Substitutions in a nanobody modelled against a bacterial DUF4258 domain-containing protein

Target, a bacterial DUF4258 domain-containing protein (possibly one domain of it): MIGRDEDVVDVLQFPDEVRRSRKDINVFLFYRLERPGRWICVAAKRPNGQGFLLTAYPTDSIKQGELIWMK

Starting nanobody (VHH): QVQLVESGGGSVQAGGSLRLSCAASGSISSFDFMGWYRQAPGKQRELVAAIHSFGVTVYADFVKGRFTISRDNAKNTVYLQMNSLKPEDTAVYYCKATRYDPSSPDGYETYWGQGTQVTVSS

Co-folded model of the target and the binder:
Amino acid sequence: MIGRDEDVVDVLQFPDEVRRSRKDINVFLFYRLERPGRWICVAAKRPNGQGFLLTAYPTDSIKQGELIWMK
Amino acid sequence: QVQLVESGGGSVQAGGSLRLSCAASGSISSFDFMGWYRQAPGKQRELVAAIHSFGVTVYADFVKGRFTISRDNAKNTVYLQMNSLKPEDTAVYYCKATRYDPSSPDGYETYWGQGTQVTVSS
């Protein structure tokens, strides 16, 4: 579980990669490398042109989504 | 050097509305993340709303649908429409903007405005 809103905002603000979900074209995945082998992913959805946070979680891999931007 | 200039603050009665604007005085098209933060006396600065260049928006839980953030790229301006204002919304509101810059030590440059006062009377 991501503990703080500040951590979520940090990922949105300073992503290392941004991907688009293959399952829902309105969902974006923001990835930030916290340390080797540990990423934080923030998923956000953009219904009707506005997005909102869906979930945030740590992960050891980036295997979801189509890459649309990277650092 | 980019400067962020807030406007639209002021005093309003509870239930009223205000529209805050944050205009960049330099080139703004490269900002990836823009947002509004607020700070009331004796409290920590907190996120109110933010918008990413991919169109993703985030709102703090206390907003509860009362505020809407939007971005006008042609005017290099971010807006915060605040409706149904409450006395607890009284604070200094700050604009923040961040962009990726590989020449920067952290890879990002962050800018803050000087703030605009919002006062909501009961």

The site spanned a helical stretch of the target carrying Val9, Leu12 and Gln13, the following loop with Phe14 and Pro15, and a strand surface around Phe28, Phe30 and Ala44. In the starting model, the binder's CDR1 lay against the helix, CDR2 covered the strands, and CDR3 reached from target Gln13 to Trp69 and Lys71. Numbering ran sequentially along each chain, without an antibody scheme. All structures were predicted, and every outcome was computed from their interfaces rather than measured. Each variant was made from the baseline, meaning the best design so far, and compared with it.

The first variant, p.Gly55Leu, changed a CDR2 glycine that only grazed target Arg46, Gly49, Gln50 and Gly51. It was predicted to be tolerated, without a gain, and was not kept. Leucine brushed target Arg46 and Phe52. Neighboring binder residues gained packing on target Phe52 and Leu54 but lost hydrogen bonds to Arg46 and Gly51, changes that may have cancelled out.

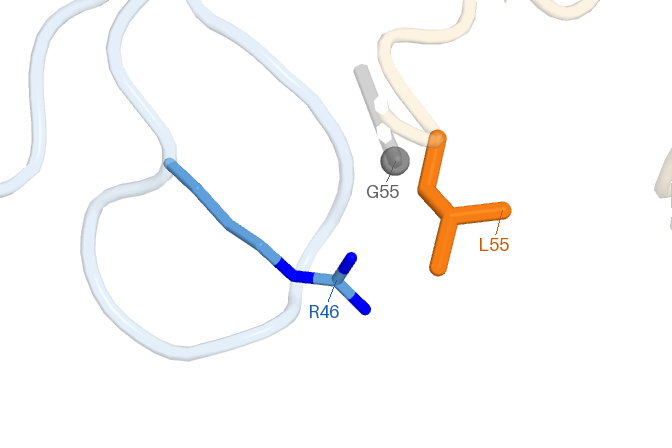
The p.Gly55Leu substitution beside target Arg46, with the old residue in gray, the new one in orange and the target in blue. Throughout, dashed lines are the polar contacts of just the one model drawn; the text follows the consensus of the predictions, so the two can differ.

In CDR3, p.Thr98Tyr replaced a threonine that hydrogen-bonded to target Gln13 and lay against Gln13 and Phe14. The variant ranked worse. No reliable pose emerged, but a tyrosine ring may have been too bulky for this spot.

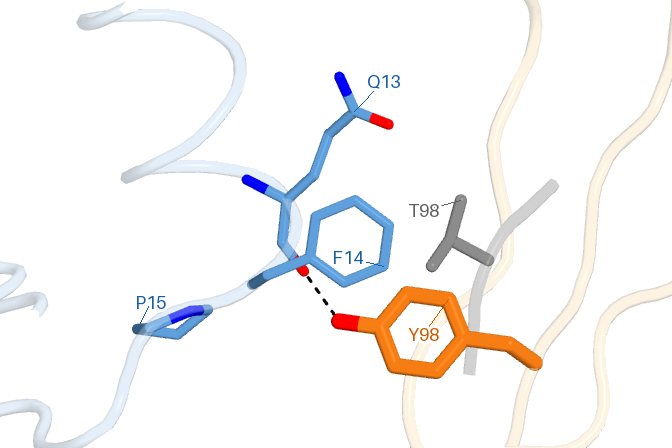
Binder p.Thr98Tyr with target Gln13, Phe14 and Pro15.

The CDR1 substitution p.Phe33His altered a ring that rested on Val9, Leu12 and Gln13 of the target helix. Computed binding went down sharply, and the binder could not be placed with confidence. A smaller, more polar ring probably made a poor partner for the aliphatic side chains there.

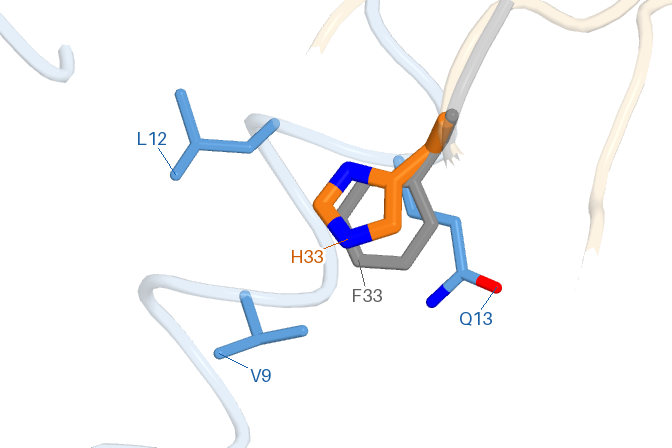
The p.Phe33His variant laid onto the baseline pose, with target Val9, Leu12 and Gln13.

With p.Phe33Leu, the same helix-facing ring became an aliphatic side chain. Predicted affinity was lower. The pose was uncertain, but the result suggested that hydrophobic character alone could not replace the broad, flat surface of phenylalanine.

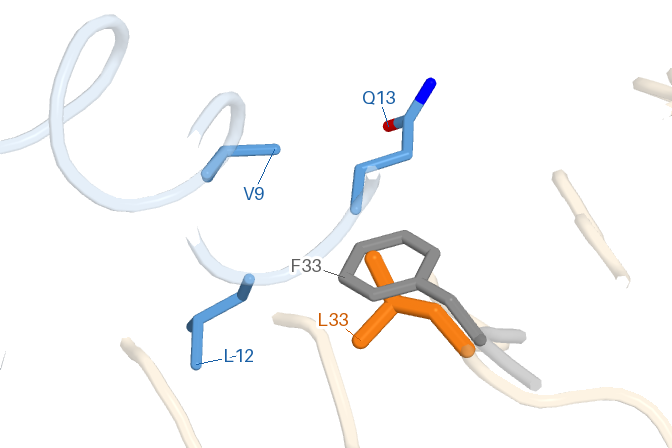
Binder p.Phe33Leu beside target Val9, Leu12 and Gln13.

Next, p.Tyr59Trp enlarged a CDR2 residue in marginal contact with target Gln50. Computed binding was essentially unchanged, and Tyr59 stayed. Tryptophan did settle against Gln50, but covering this polar side chain apparently added little.

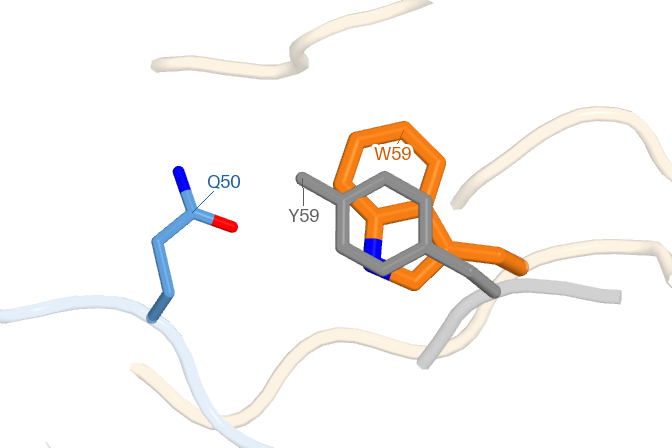
Binder p.Tyr59Trp next to target Gln50.

The substitution p.Phe54Asp removed a CDR2 ring nestled among target Val18, Phe28, Phe30 and Ile68, at a position whose backbone hydrogen-bonded to target Arg46. The calculation strongly disfavored it. No dependable pose was found, and the likely cost was the exchange of a large nonpolar surface for a charge in a hydrophobic patch.

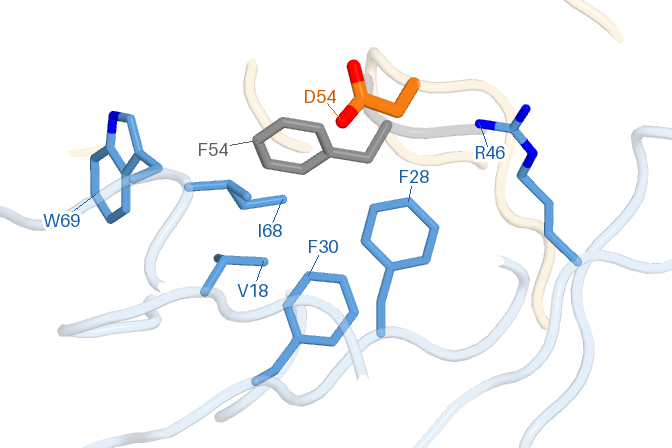
The p.Phe54Asp variant laid onto the baseline pose, with target Val18, Phe28, Phe30, Arg46 and Ile68.

In p.Gly55Val, the glycine that skimmed target Arg46 and Gly49 through Gly51 received a branched side chain. This ranked worse and left the pose unresolved. Since leucine had been tolerated, size alone was an unlikely cause. Branching next to the backbone may instead have strained the loop.

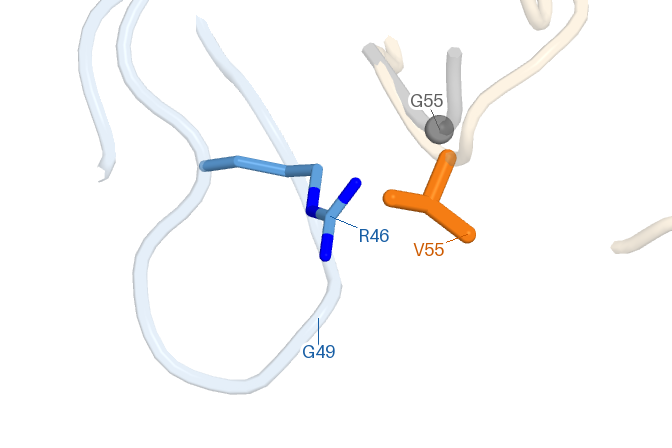
The p.Gly55Val variant superposed on the baseline pose, with target Arg46 and Gly49.

Back in CDR1, p.Phe33Thr replaced the ring over target Val9, Leu12 and Gln13. It was predicted to be highly damaging, and its contacts could not be assigned. Threonine and histidine had both cost more than leucine, consistent with a need for a large nonpolar side chain.

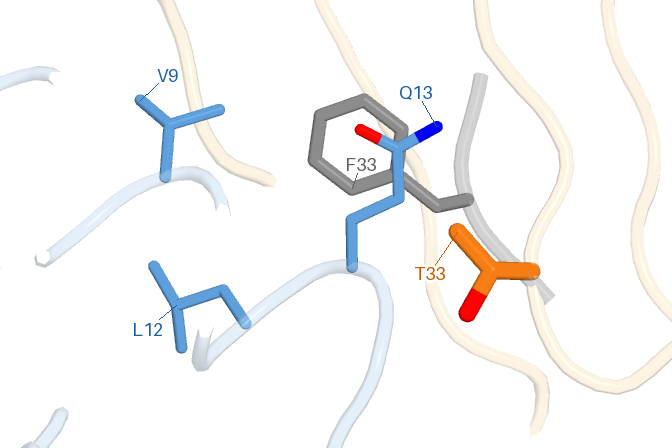
Binder p.Phe33Thr with target Val9, Leu12 and Gln13.

The CDR3 substitution p.Tyr100Glu changed a tyrosine lying against target Trp69 and Lys71. Predicted affinity was much lower. The model gave no trustworthy pose, but any attraction between glutamate and the lysine seemed unable to replace the aromatic packing.

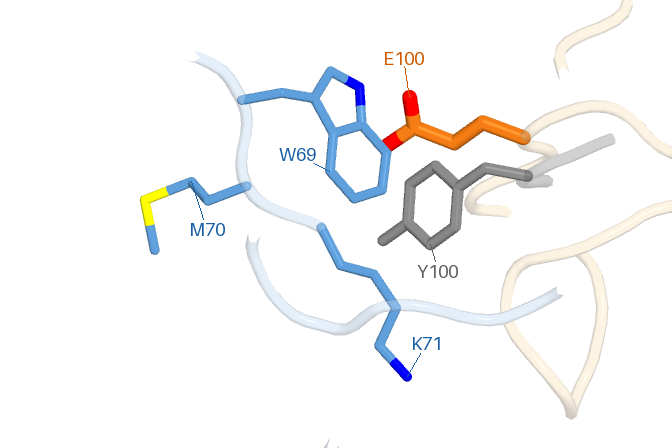
Binder p.Tyr100Glu near target Trp69, Met70 and Lys71.

In CDR1, p.Asp32His replaced an aspartate that had no consistent contact with the target. The variant ranked better and became the baseline. His32 hydrogen-bonded to the backbone of target Gln13, plausibly anchoring the loop at the end of the helix. Elsewhere, the binder gained packing on target Phe52, Leu54 and Lys71, while CDR2 lost its hydrogen bonds to target Arg46 and Gly51 and binder Val58 left target Leu12. The new bond was therefore perhaps only part of the explanation.

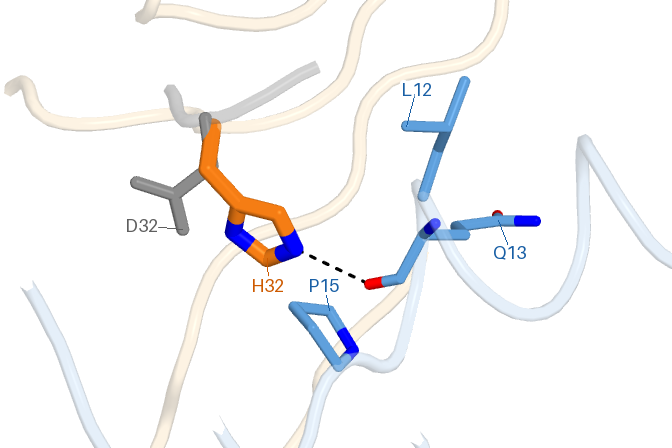
Binder p.Asp32His with target Leu12, Gln13 and Pro15.

The pair p.Phe33Pro + p.Thr98Ile changed both the ring on the target helix and the threonine bonded to target Gln13. Computed binding fell steeply, with no reliable placement of the binder. Proline could have distorted CDR1, and isoleucine lacked a hydroxyl for the hydrogen bond, but their effects could not be separated.

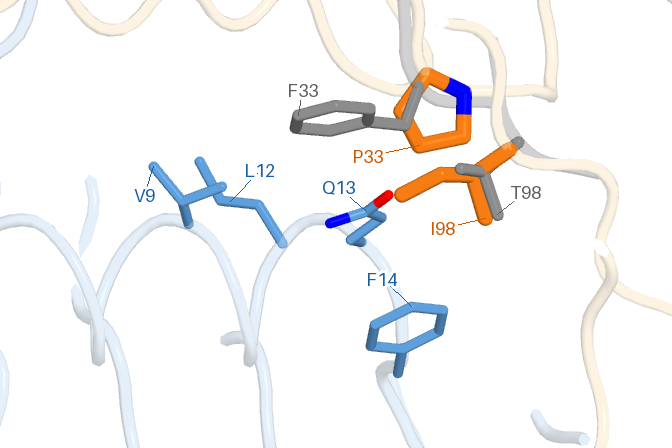
The p.Phe33Pro + p.Thr98Ile variant laid onto the baseline pose, with target Val9, Leu12, Gln13 and Phe14.

The variant p.Phe33Tyr + p.Thr98His altered the same residues, which together covered target Val9, Leu12, Gln13 and Phe14. It was disfavored by the calculation. His98 preserved the threonine's contacts, whereas Tyr33 held target Leu12 and Gln13 but lost Val9, and binder Val56 left target Ala44. Binder Tyr37 and His52 gained hydrogen bonds to the helix. These may have been worth less than the lost nonpolar packing, although neither substitution was tested alone.

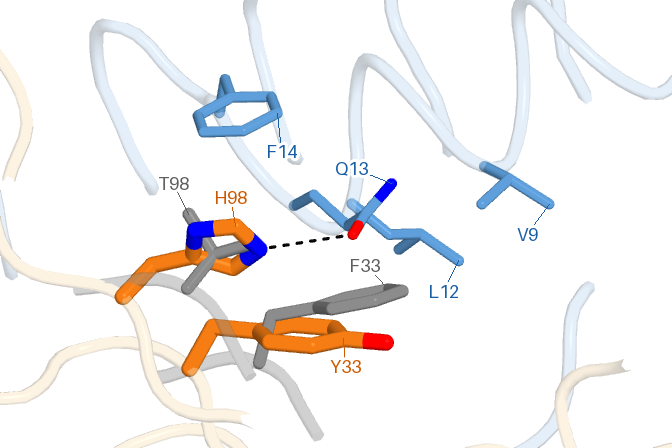
Binder p.Phe33Tyr + p.Thr98His beside target Val9, Leu12, Gln13 and Phe14.

In p.His32Asp + p.Ser53Lys, the histidine bonded to the backbone of target Gln13 reverted to aspartate, and a CDR2 serine without a regular target partner became lysine. The variant ranked about level, so the baseline kept His32 and Ser53. Asp32 made no lasting contact, Lys53 grazed target Trp69, and binder Val58 regained target Leu12. Because aspartate alone had ranked below histidine, the lysine may have offset the reversion.

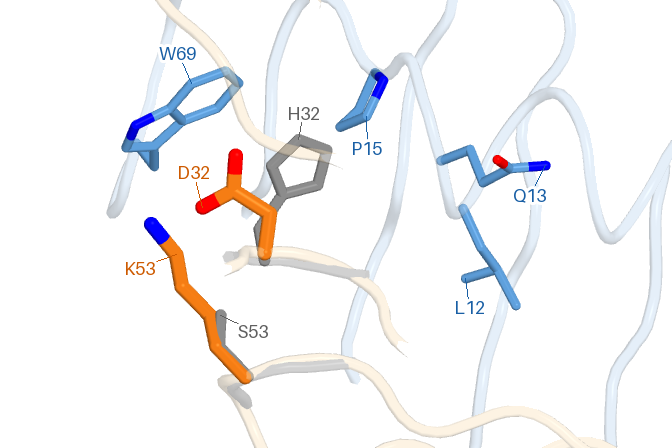
Binder p.His32Asp + p.Ser53Lys with target Leu12, Gln13, Pro15 and Trp69.

The pair p.Ser53Ile + p.Asp106Gly changed that same serine and a CDR3 aspartate whose backbone hydrogen-bonded to target Lys71. Predicted affinity was higher, and both substitutions entered the baseline. Neither new residue touched the target consistently, and binder Tyr108 lost its packing on Lys71. The contacts did not explain the gain, nor could it be assigned to either substitution.

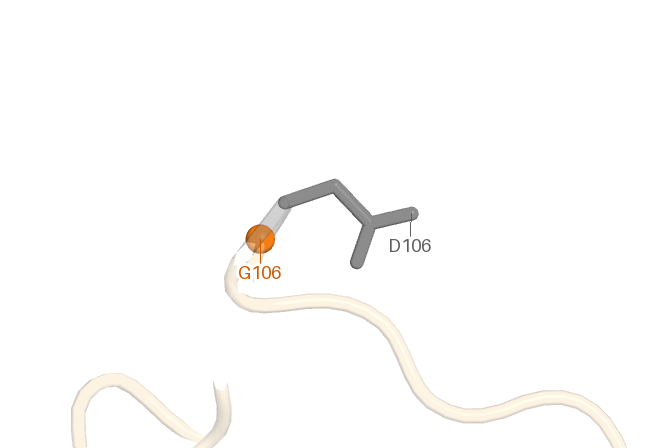
Binder p.Asp106Gly, with no target residue close enough to be drawn.

In CDR2, p.Val56Ile lengthened a side chain seated among target Leu12, Phe28, Phe30, Ala44 and Phe52. Computed binding went up, and this variant became the baseline. The pose shifted, with Ile56 giving up Phe28 but reaching target Gly51 and Leu53. Binder Phe54 moved from target Val18 and Ile68 onto Phe30 and Arg46, and binder His52 took over from Phe33 against target Leu12. The extra carbon probably filled the hydrophobic space between helix and strands more fully.

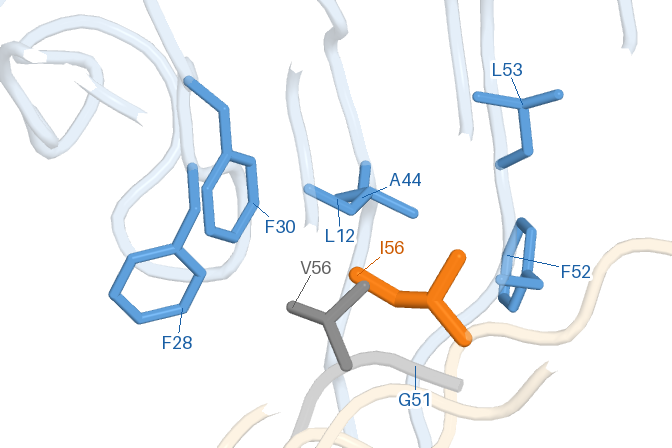
Binder p.Val56Ile among target Leu12, Phe28, Phe30, Ala44, Gly51, Phe52 and Leu53.

The variant p.Gly55Trp + p.Tyr108Leu replaced the glycine, whose backbone now hydrogen-bonded to target Gln50, and a CDR3 tyrosine that lay on target Phe14, Pro15 and Lys71 and bonded to the Pro15 backbone. It ranked far worse and yielded no convincing pose. Crowding in CDR2, loss of the tyrosine's ring and hydroxyl, or both could have been responsible.

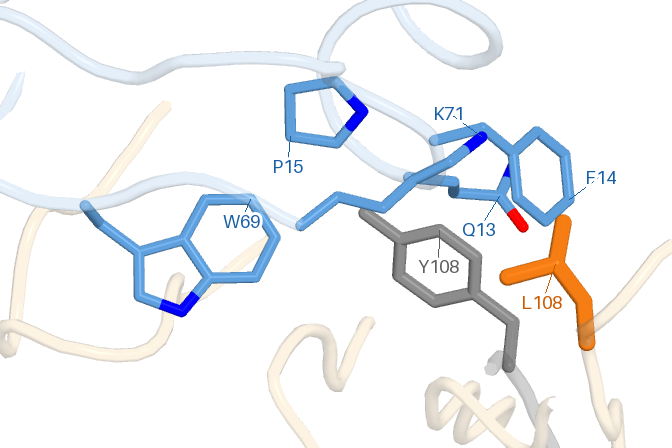
Binder p.Tyr108Leu with target Gln13, Phe14, Pro15, Trp69 and Lys71.

Then p.Gly55Leu was applied to the current baseline, changing only the glycine bonded to target Gln50. This time it was predicted to be damaging. Leu55 leaned on Gln50 and formed a backbone hydrogen bond with target Gly51, but binder Phe54 lost its own bond to Gly51, and Ile56 lost target Phe52. Leucine had been tolerated in the starting design, so the reseated loop seemed to have less room to adjust.

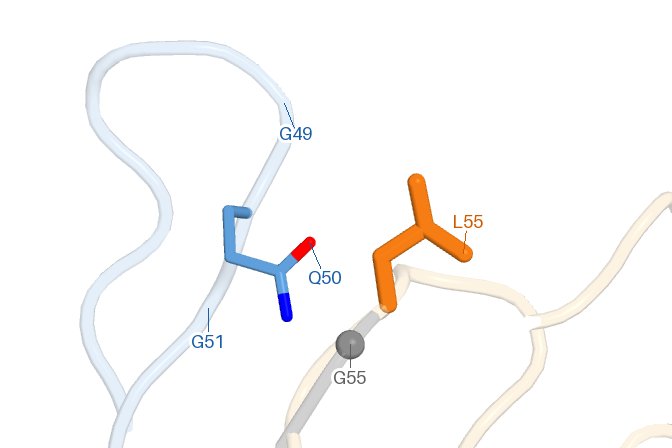
Binder p.Gly55Leu beside target Gly49, Gln50 and Gly51.

With p.Thr98Gly, CDR3 lost the side chain that bonded to target Gln13 and rested on Gln13 and Phe14. Predicted affinity was lower. Gly98 had no stable target contact, and new contacts from binder Gly106 to target Lys71 and from binder Thr110 to target Phe14 apparently did not compensate. Together with the tyrosine result, this suggested that a compact, hydrogen-bonding side chain suited the position.

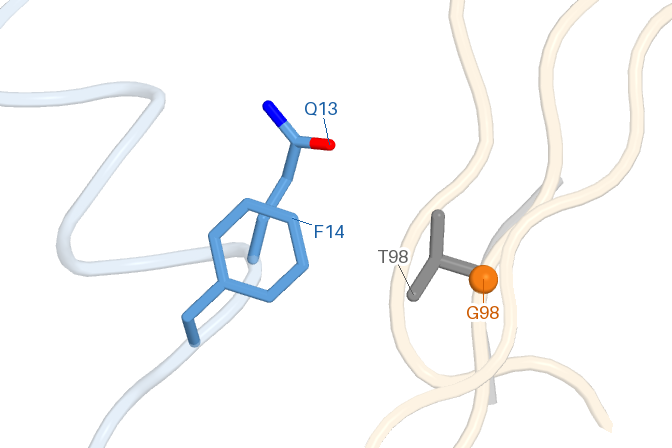
Binder p.Thr98Gly with target Gln13 and Phe14.

The pair p.Phe54Ser + p.Tyr59Asn removed two CDR2 rings. Phe54 had lain on target Phe28, Phe30 and Arg46 with a backbone bond to Gly51, while Tyr59 had only brushed target Asp5. The calculation strongly disfavored the variant. In a shifted pose, Ser54 scarcely reached target Phe30 and Ile68, Asn59 grazed target Gly51, and contacts along the helix were rearranged. Loss of Phe54 was the likelier cause, given the earlier aspartate result, but this variant did not isolate it.

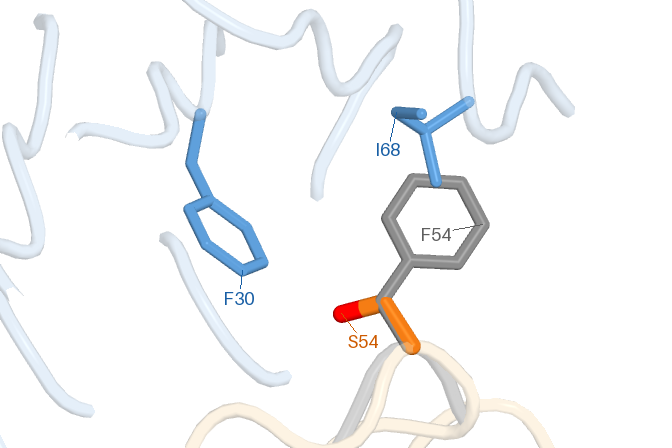
Binder p.Phe54Ser with target Phe30 and Ile68, the baseline binder laid onto the new pose.

The best design overall carried p.Asp32His + p.Ser53Ile + p.Val56Ile + p.Asp106Gly. It ranked far better than the starting nanobody, and its interface was predicted with confidence.

Final nanobody: QVQLVESGGGSVQAGGSLRLSCAASGSISSFHFMGWYRQAPGKQRELVAAIHIFGITVYADFVKGRFTISRDNAKNTVYLQMNSLKPEDTAVYYCKATRYDPSSPGGYETYWGQGTQVTVSS

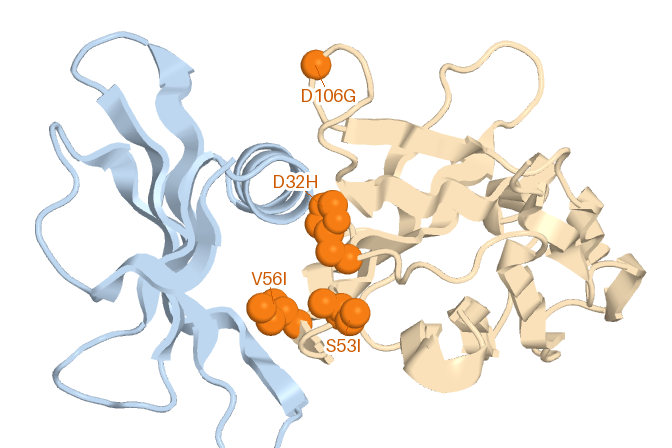
The whole final complex, with the target in pale blue, the binder in pale orange and the side chains that differ from the start as orange spheres.

Against this target, the predictions favored large nonpolar side chains over the helix and strands. In the binder, these were Phe33 on target Val9 and Gln13, Phe54 on target Phe28, Phe30 and Arg46, and isoleucine rather than valine at position 56, between target Leu12 and the strand surface. Around target Gln13, the favored design offered hydrogen-bonding partners, with binder His32 reaching the backbone and Lys96 and Thr98 the side chain. Aromatic residues completed the interface, with binder Tyr100 on target Trp69 and Lys71 and binder Tyr108 on target Phe14, Pro15 and Lys71, although Tyr108 was never changed alone. Binder Ile53 and Gly106 were favored as a pair, for no evident structural reason.

The calculations argued against smaller or more polar residues at binder position 33, acidic residues in place of the rings at 54 and 100, and either tyrosine or glycine at 98. Glycine remained the safest choice at 55, where tolerance of a side chain depended on the rest of the design. Extra contacts did not reliably raise predicted affinity, particularly when they came at the expense of existing hydrophobic packing.